Nanobody variants against a DUF3630 family protein

A phenylalanine on a beta strand is the landmark of this site on a DUF3630 family protein from Stenotrophomonas. It belongs to a surface where hydrophobic and charged side chains mix, bordered by largely polar loops. All structures and binding effects described here are predicted by computation, and none has been measured.

Target sequence: MLPPRVREFIRKVVEKTDTGELTWSVAYENDVISTKTDEFELIVRYDYDITTGNASYLLFYRNSADPVEYRFFADHDAEHDCALLRQLFDTVQSCSAQFPF

Starting nanobody: QVQLQESGGGLVQPGGSLRLSCAASGFTENIFFMYWVRQAPEKGLEWVSTIVLDNGGTYYKESVKGRFTVSRDNAKNTLYLQMNSLKPEDAAQYYCATKDIKSGLIKKEYRGQGTQVTVSS

Predicted structure:
Amino acid sequence: MLPPRVREFIRKVVEKTDTGELTWSVAYENDVISTKTDEFELIVRYDYDITTGNASYLLFYRNSADPVEYRFFADHDAEHDCALLRQLFDTVQSCSAQFPF
Amino acid sequence: QVQLQESGGGLVQPGGSLRLSCAASGFTENIFFMYWVRQAPEKGLEWVSTIVLDNGGTYYKESVKGRFTVSRDNAKNTLYLQMNSLKPEDAAQYYCATKDIKSGLIKKEYRGQGTQVTVSS
């Protein structure tokens, strides 16, 4: 389960993605998304391991003012965290689609 | 070359305790997570616990929270799983595992040979 401050940060990331304030790179197979600004970098990986049966999210966060990379884990039992991170992935995909209208 | 070797399994009665160890070597700079998984007869692999190396927290499957504790001894590069209040449903082959991850991409996956935990009355 994500720490509460991390969950609140991700909610704000979803909002800023919806408004176009944050833009994302989608790495191959759409399992990894990343965003980088002058203030921070966030990498999120959807990690489904068919051998273990685990479906989870790995988060890698770095603030530009801090050399330390922070890492978080959202396990599949954390339904609310997984739903929030699924929403983020879906939002990123919808914003990356180049709709003609 | 990453190598993982589990030990510490055995037979305990319900309510008993065991401490599993995973001796690790050959880690690259891209190994940030280690985890325990288990496999019971007639079931698939099941995630149990994850630890984020160096600066991270610990994470647990809901059914083991409060009973299991994952930890690491940095000096020995050894991962531990302290299992308390063991139940028959905890009986399984336990594996430690990790992944080499660069920029979010999995480069390689590693899992040990496992150690057996048996819980019987």
């Amino acid at each position: 389960m994500l720490p509460p401050r991390v969950r609140e940060f991700i909610r704000k990331v979803v909002e800023k993605t919806d408004t176009g304030e944050l833009t994302w790179s989608v790495a191959y197979e759409n399992d990894v998304i990343s965003t980088k600004t002058d203030e921070f970098e966030l990498i999120v990986r959807y990690d489904y391991d068919i051998t273990t049966g685990n479906a989870s999210y790995l988060l890698f966060y770095r603030n530009s003012a801090d050399p330390v990379e922070y890492r978080f884990f959202a396990d599949h039992d954390a339904e609310h965290d997984c739903a929030l991170l699924r929403q983020l992935f879906d939002t990123v995909q919808s914003c990356s689609a180049q709709f003609p209208f | 070359q990453v190598q993982l070797q589990e030990s510490g399994g055995g037979l305990v009665q319900p309510g008993g305790s065991l401490r599993l160890s995973c001796a690790a070597s050959g880690f690259t700079e891209n190994i940030f997570f280690m985890y325990w998984v288990r496999q019971a007869p007639e079931k698939g692999l099941e995630w149990v616990s994850t630890i984020v190396l160096d600066n991270g927290g610990t994470y647990y499957k809901e059914s083991v929270k409060g009973r299991f504790t994952v930890s690491r001894d940095n000096a020995k590069n050894t991962l531990y799983l302290q299992m308390n209040s063991l139940k028959p449903e905890d009986a399984a082959q336990y594996y430690c595992a990790t992944k080499d991850i660069k920029s979010g991409l999995i480069k390689k996956e590693y899992r040990g040979q496992g150690t057996q935990v048996t819980v019987s009355s």

Numbering runs sequentially along each chain, not by an antibody scheme. Residues belong to the nanobody unless identified as the target's, and CDR1, CDR2 and CDR3 are its binding loops. Each variant is made from and compared with the incumbent, the best design so far.

1. What happens when Y59V in CDR2 is combined with I106V in CDR3? Result: The pair is predicted to weaken binding, so the start remains the incumbent. There, Tyr59 rests against target Phe73 and Ile106 against target Arg45. The variant has no reliable pose. Valine shortens both side chains and may leave gaps, but neither swap can be blamed individually.

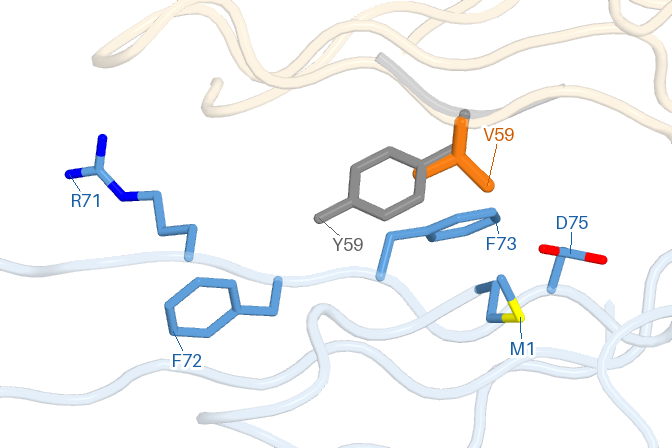
Y59V overlaid on the earlier pose near target Met1, Phe73 and Asp75, with the old side chain gray, the new one orange and target residues blue. In every panel, a dashed line is a polar contact in that particular model; a bond that most other predictions lack is treated as absent in the text.

2. How does T50M in CDR2 affect the interface? Result: Predicted binding is reduced, and the swap is dropped. Thr50 lies against the ring of target Phe73, whereas the methionine variant cannot be placed with confidence. Methionine often suits aromatic neighbors, but it may be too long for this space.

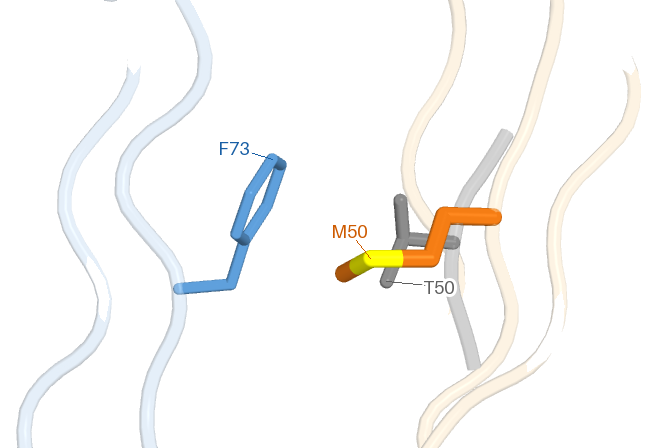
T50M beside target Phe73.

3. What about T50N, a small polar side chain at the same position? Result: This swap is computed to be unfavorable, and Thr50 stays. No dependable contact replaces the one with target Phe73. Both asparagine and methionine lack threonine's branch next to the backbone, which suggests that its compact shape matters.

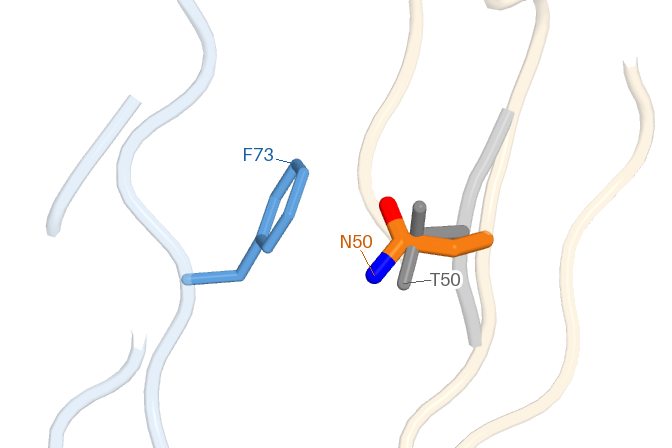
T50N overlaid on the earlier pose, with target Phe73.

4. What follows from N55D in CDR2 together with I106S in CDR3? Result: The variant is predicted to bind more weakly and is set aside. In the incumbent, Asn55 has no consistent partner, while Ile106 leans on target Arg45. The new arrangement is uncertain. Serine offers little nonpolar surface to the arginine's carbon chain, though the added charge at position 55 could also contribute.

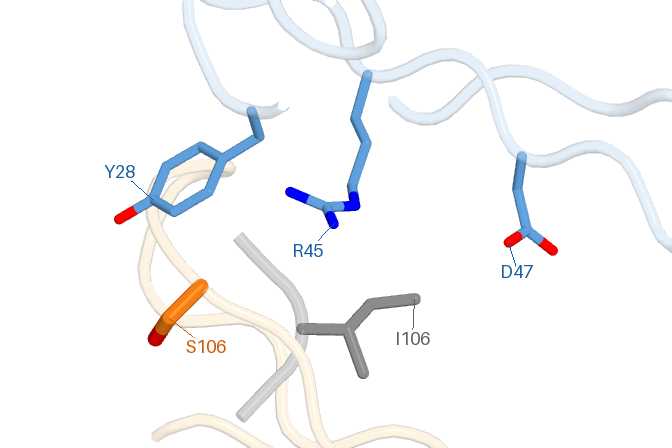
I106S with target Tyr28, Arg45 and Asp47.

5. Does E109D, which shortens a CDR3 acid by one carbon, make a difference? Result: It is predicted to weaken binding, so Glu109 is retained. The glutamate makes no lasting contact with the target, and the aspartate variant has no trustworthy pose. The contacts do not explain this outcome.

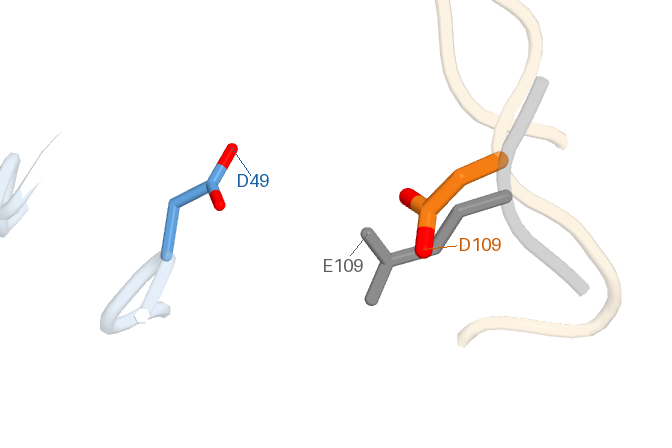
E109D with target Asp49.

6. How do two new tyrosines fare, F33Y in CDR1 and S103Y in CDR3? Result: Together they are computed to be unfavorable, and neither is kept. Phe33 only grazes target Leu58, as Ser103 does target Ile43, and where the tyrosines would sit is unresolved. A hydroxyl near a hydrophobic patch or extra bulk in CDR3 might be responsible.

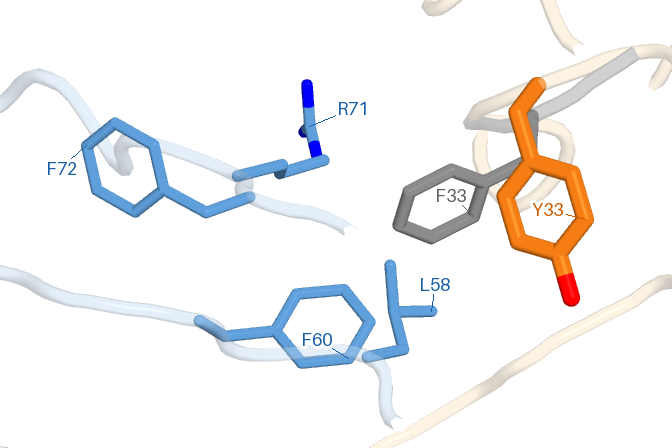
F33Y near target Leu58, Phe60 and Arg71.

7. What does F32M do in CDR1? Result: Predicted binding is reduced, leaving the incumbent in place. The Phe32 ring sits against target Phe60 and Arg71, while methionine yields no convincing bound arrangement. A flexible nonpolar chain may give up the ring's flat packing surface without offering the arginine a good polar partner.

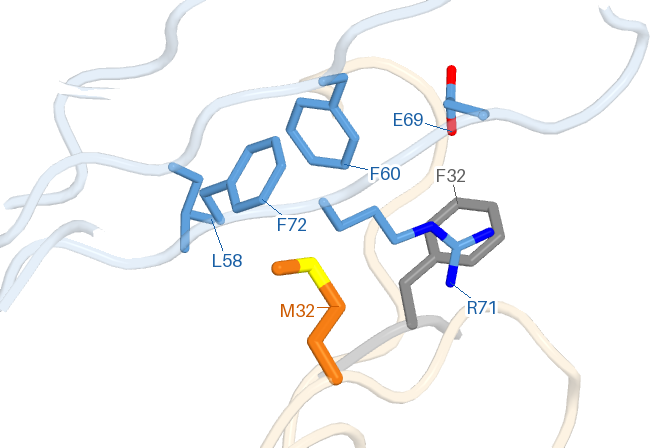
F32M near target Leu58, Phe60, Glu69 and Arg71.

8. What is the effect of K99L in CDR3? Result: This variant is predicted to bind more weakly, and Lys99 stays. The lysine forms a salt bridge with target Asp47, which uncharged leucine cannot do. The variant's placement is uncertain, but losing that charge pair is a likely cause.

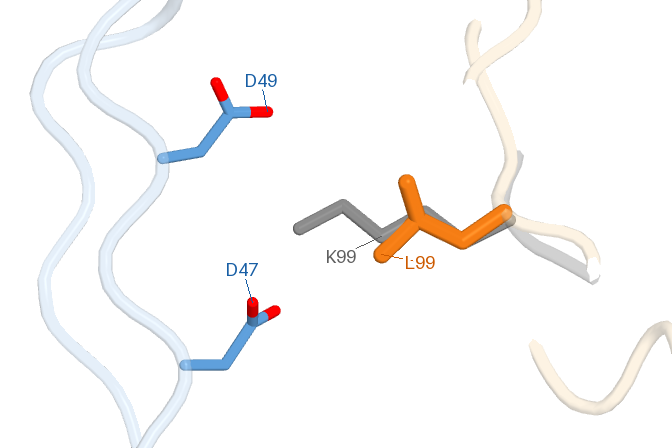
K99L overlaid on the earlier pose, with target Asp47 and Asp49.

9. How does the design respond to S103M alone? Result: The swap is computed to be unfavorable and is discarded. Ser103 merely brushes target Ile43, and no firm contacts can be assigned to methionine. So light a contact explains little, although this part of CDR3 may prefer a small polar residue.

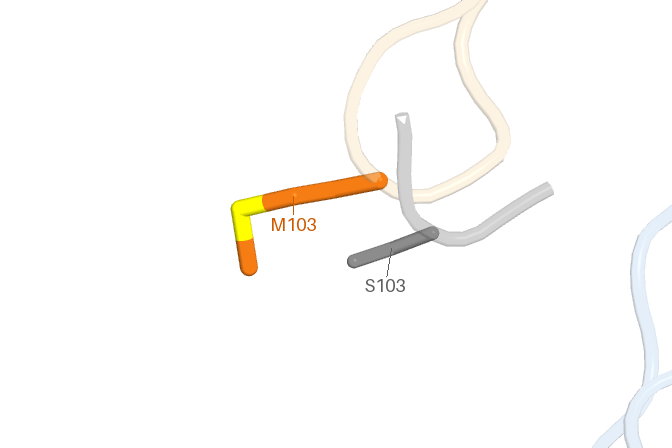
S103M, with no target residue close enough to be drawn.

10. What comes of Y59W, exchanging one aromatic side chain for another? Result: Tryptophan is predicted to weaken binding, so Tyr59 remains. The tyrosine meets target Phe73, but the variant settles into no clear pose. Aromatic character alone seems insufficient, and the ring's size or its hydroxyl may matter.

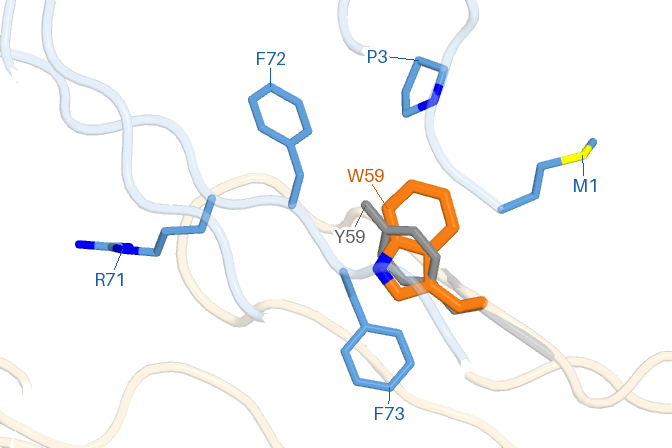
Y59W overlaid on the earlier pose near target Met1, Pro3 and Phe73.

11. How does F32I, a branched hydrophobic residue in CDR1, compare? Result: Predicted binding is reduced, and the start is still the incumbent. The contacts of Phe32 with target Phe60 and Arg71 have no reliable counterpart in the variant. Like methionine, isoleucine supplies neither a ring nor a good hydrogen-bonding group, which may explain their shared outcome.

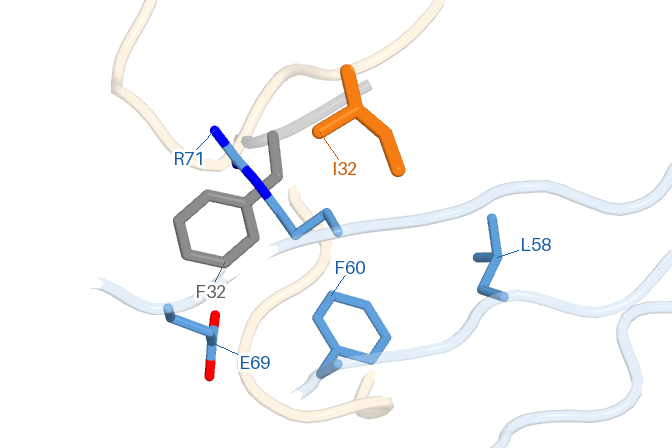
F32I near target Leu58, Phe60, Glu69 and Arg71.

12. And what of F32S, which puts a small polar residue there? Result: The variant is predicted to bind far more tightly and becomes the incumbent. Ser32 gives up the ring's contact with target Phe60, but still touches target Arg71 and now hydrogen bonds to it. In CDR2, Asn55 gains a hydrogen bond to the backbone of that same arginine. The hydroxyl suits arginine's hydrogen-bond donors, and its small size may let the neighboring loop settle closer.

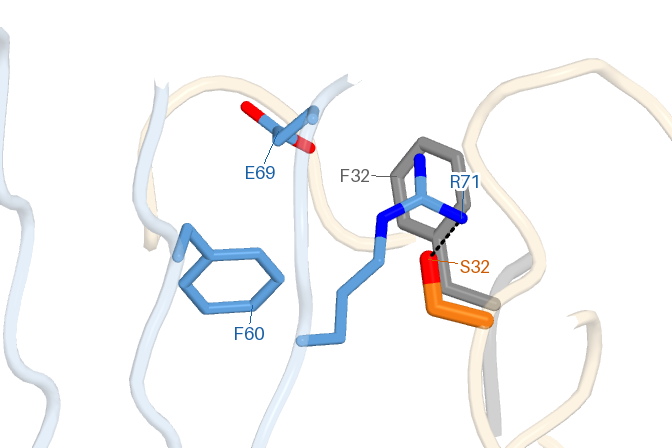
F32S with target Phe60, Glu69 and Arg71.

13. With Ser32 carried forward, what do T50Y and G104V do? Result: The combination is computed to be strongly unfavorable and is dropped. In the incumbent, Thr50 contacts target Phe73, and the backbone of Gly104 in CDR3 hydrogen bonds to target Arg45. The variant cannot be positioned reliably. Tyrosine may crowd the target ring, or valine may disallow a backbone shape that glycine permits.

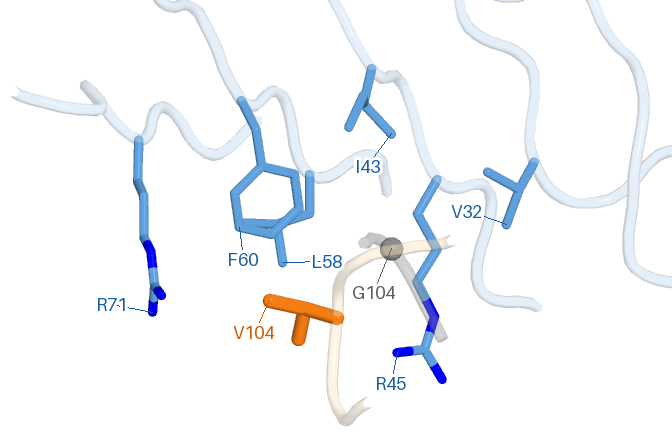
G104V near target Val32, Ile43, Arg45 and Phe60.

14. How does Y59V fare alongside S103I? Result: Predicted binding is greatly reduced, and the Ser32 incumbent stands. Tyr59 lies against target Phe73, while Ser103 skims target Val32 and Ile43. Neither replacement has a well-defined position. Both variants containing Y59V lose ground, consistent with a role for the tyrosine, but each includes a second swap.

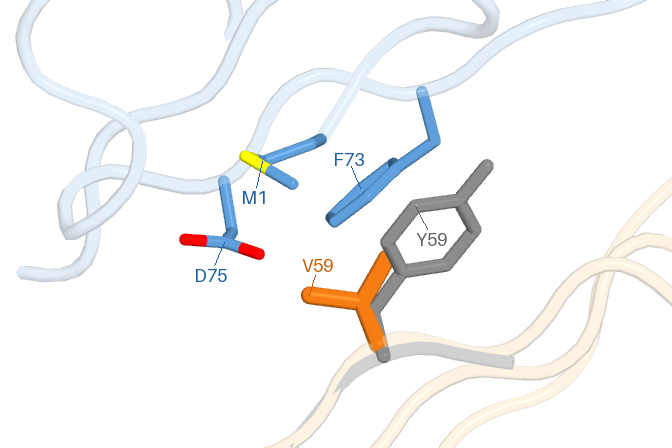
Y59V overlaid on the earlier pose near target Met1, Phe73 and Asp75.

15. What happens when S32F returns the ring to CDR1 and G57D adds an acid to CDR2? Result: The pair is predicted to strengthen binding, and both swaps pass into the new incumbent. Phe32 trades serine's hydrogen bond for packing across target Leu58, Phe60, Arg71 and Phe73. Where Gly57 had no steady partner, Asp57 hydrogen bonds to the backbone of target Met1. Tyr59 also bonds to that backbone and reaches target Asp75, while Val52 meets target Phe73. In exchange, Phe33 loses contact with target Phe60 and Arg71, and Leu45 with target Thr52. This design differs from the start only by G57D, so that comparison isolates the aspartate's benefit. It may anchor CDR2 in a way that seats the ring better, although Ser32 with Asp57 is untested.

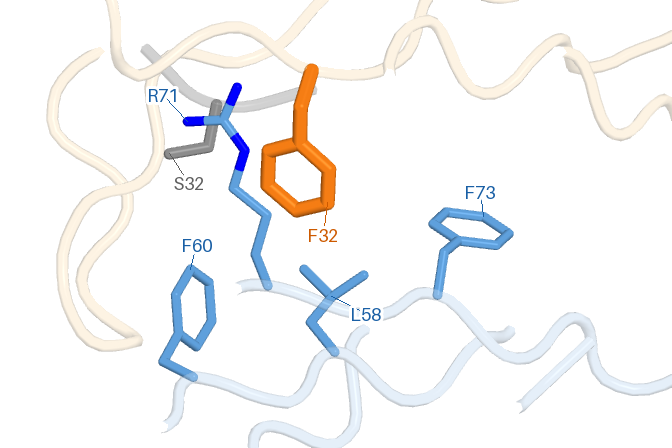
S32F with target Leu58, Phe60, Arg71 and Phe73.

16. With Asp57 present, what is the effect of F32V? Result: The variant is predicted to bind much more weakly, so Phe32 is kept. The ring spans target Leu58, Phe60, Arg71 and Phe73, whereas valine gives no dependable pose. Valine is probably too short to cover this patch, and it cannot compensate with a hydrogen bond as serine might.

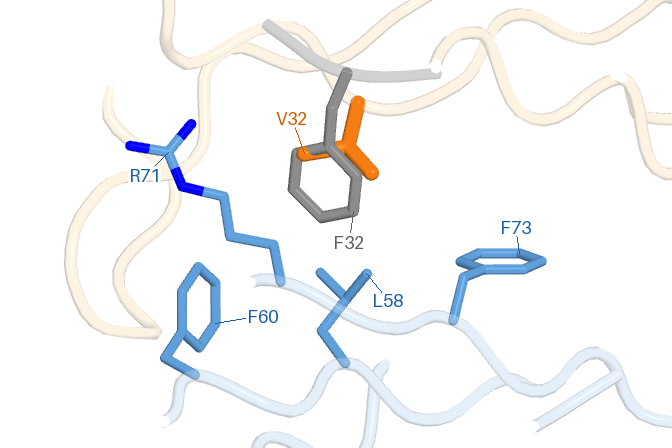
F32V with target Leu58, Phe60, Arg71 and Phe73.

17. How do K99T and S103W together change CDR3? Result: They are predicted to weaken binding sharply, and neither is adopted. In the incumbent, Lys99 pairs with target Asp47, and Ser103 now hydrogen bonds to target Glu69 through both backbone and side chain. The variant's contacts are unresolved. Threonine removes the positive charge and tryptophan replaces the hydroxyl with a bulky ring system, so either or both could account for the loss.

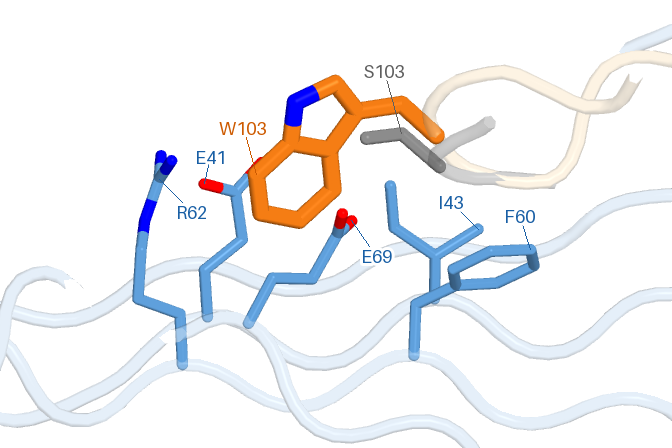
S103W near target Glu41, Ile43, Arg62 and Glu69.

18. What do D54Q and Y59H bring to CDR2? Result: The pair is computed to be highly unfavorable, and the incumbent holds. Asp54 forms a salt bridge with target Arg71, while Tyr59 bonds to the backbone of target Met1 and rests on target Phe73 and Asp75. No credible pose emerges after the swaps. Glutamine lacks the charge, and histidine may be too short to reach as tyrosine does, but their effects cannot be separated.

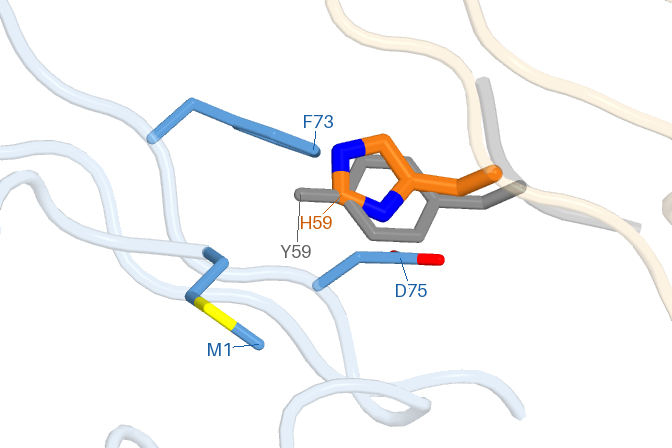
Y59H with target Met1, Phe73 and Asp75.

19. What does L105W do in CDR3? Result: Predicted binding is greatly reduced, and Leu105 stays. The leucine nestles against Tyr28 in a target loop, while the tryptophan variant has no secure placement. Two aromatic side chains can pair well, but there may be too little room here.

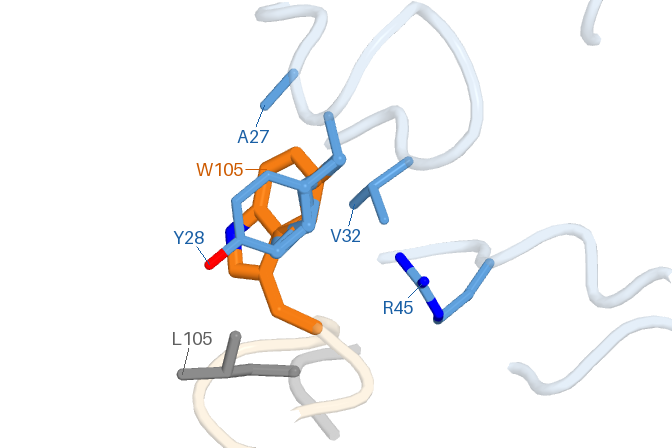
L105W near target Ala27, Tyr28, Val32 and Arg45.

The best design overall is variant 15, the starting nanobody with G57D. It is predicted to bind far more tightly than the start, and its interface is modelled with moderate confidence.

Final nanobody: QVQLQESGGGLVQPGGSLRLSCAASGFTENIFFMYWVRQAPEKGLEWVSTIVLDNGDTYYKESVKGRFTVSRDNAKNTLYLQMNSLKPEDAAQYYCATKDIKSGLIKKEYRGQGTQVTVSS

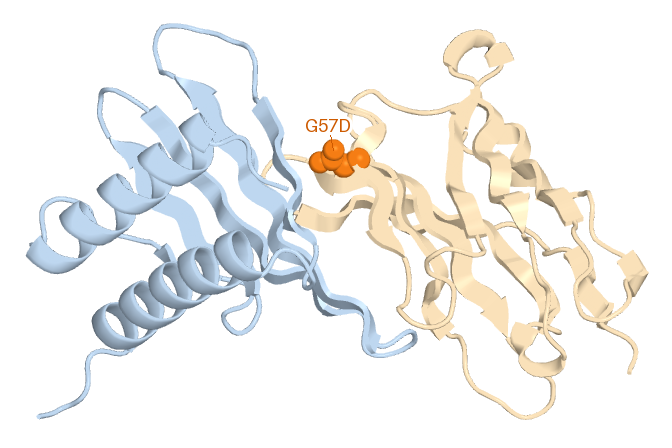
The whole final complex, with the target pale blue, the nanobody pale orange and the G57D side chain as orange spheres.

The predictions favor a binder that covers the target's hydrophobic strand residues, Leu58, Phe60 and Phe73. Aromatic Phe32, Phe33 and Tyr59 do this alongside compact Thr50 and aliphatic Val52 and Ile101. Leu105 and Ile106 extend the packing to target Tyr28 and Arg45. Framework residues Val37, Leu45, Trp47 and Lys65 also contact the target, though no swap tests them. Position 32 has to be judged in context: serine is strongly favored over phenylalanine with Gly57, yet the best design pairs phenylalanine with Asp57.

Around that patch, the predictions favor matched polar partners. The clearest cases are aspartate at 57 for the backbone of target Met1 and lysine at 99 for target Asp47. Ser103 suits target Glu69. Asp54 pairs with target Arg71 and the Gly104 backbone with target Arg45, although these two are tested only in double swaps. The predictions argue against nonaromatic hydrophobic residues at 32, bulkier side chains at 50, 103 or 105, replacing Tyr59, shortening Glu109 and removing the positive charge at 99.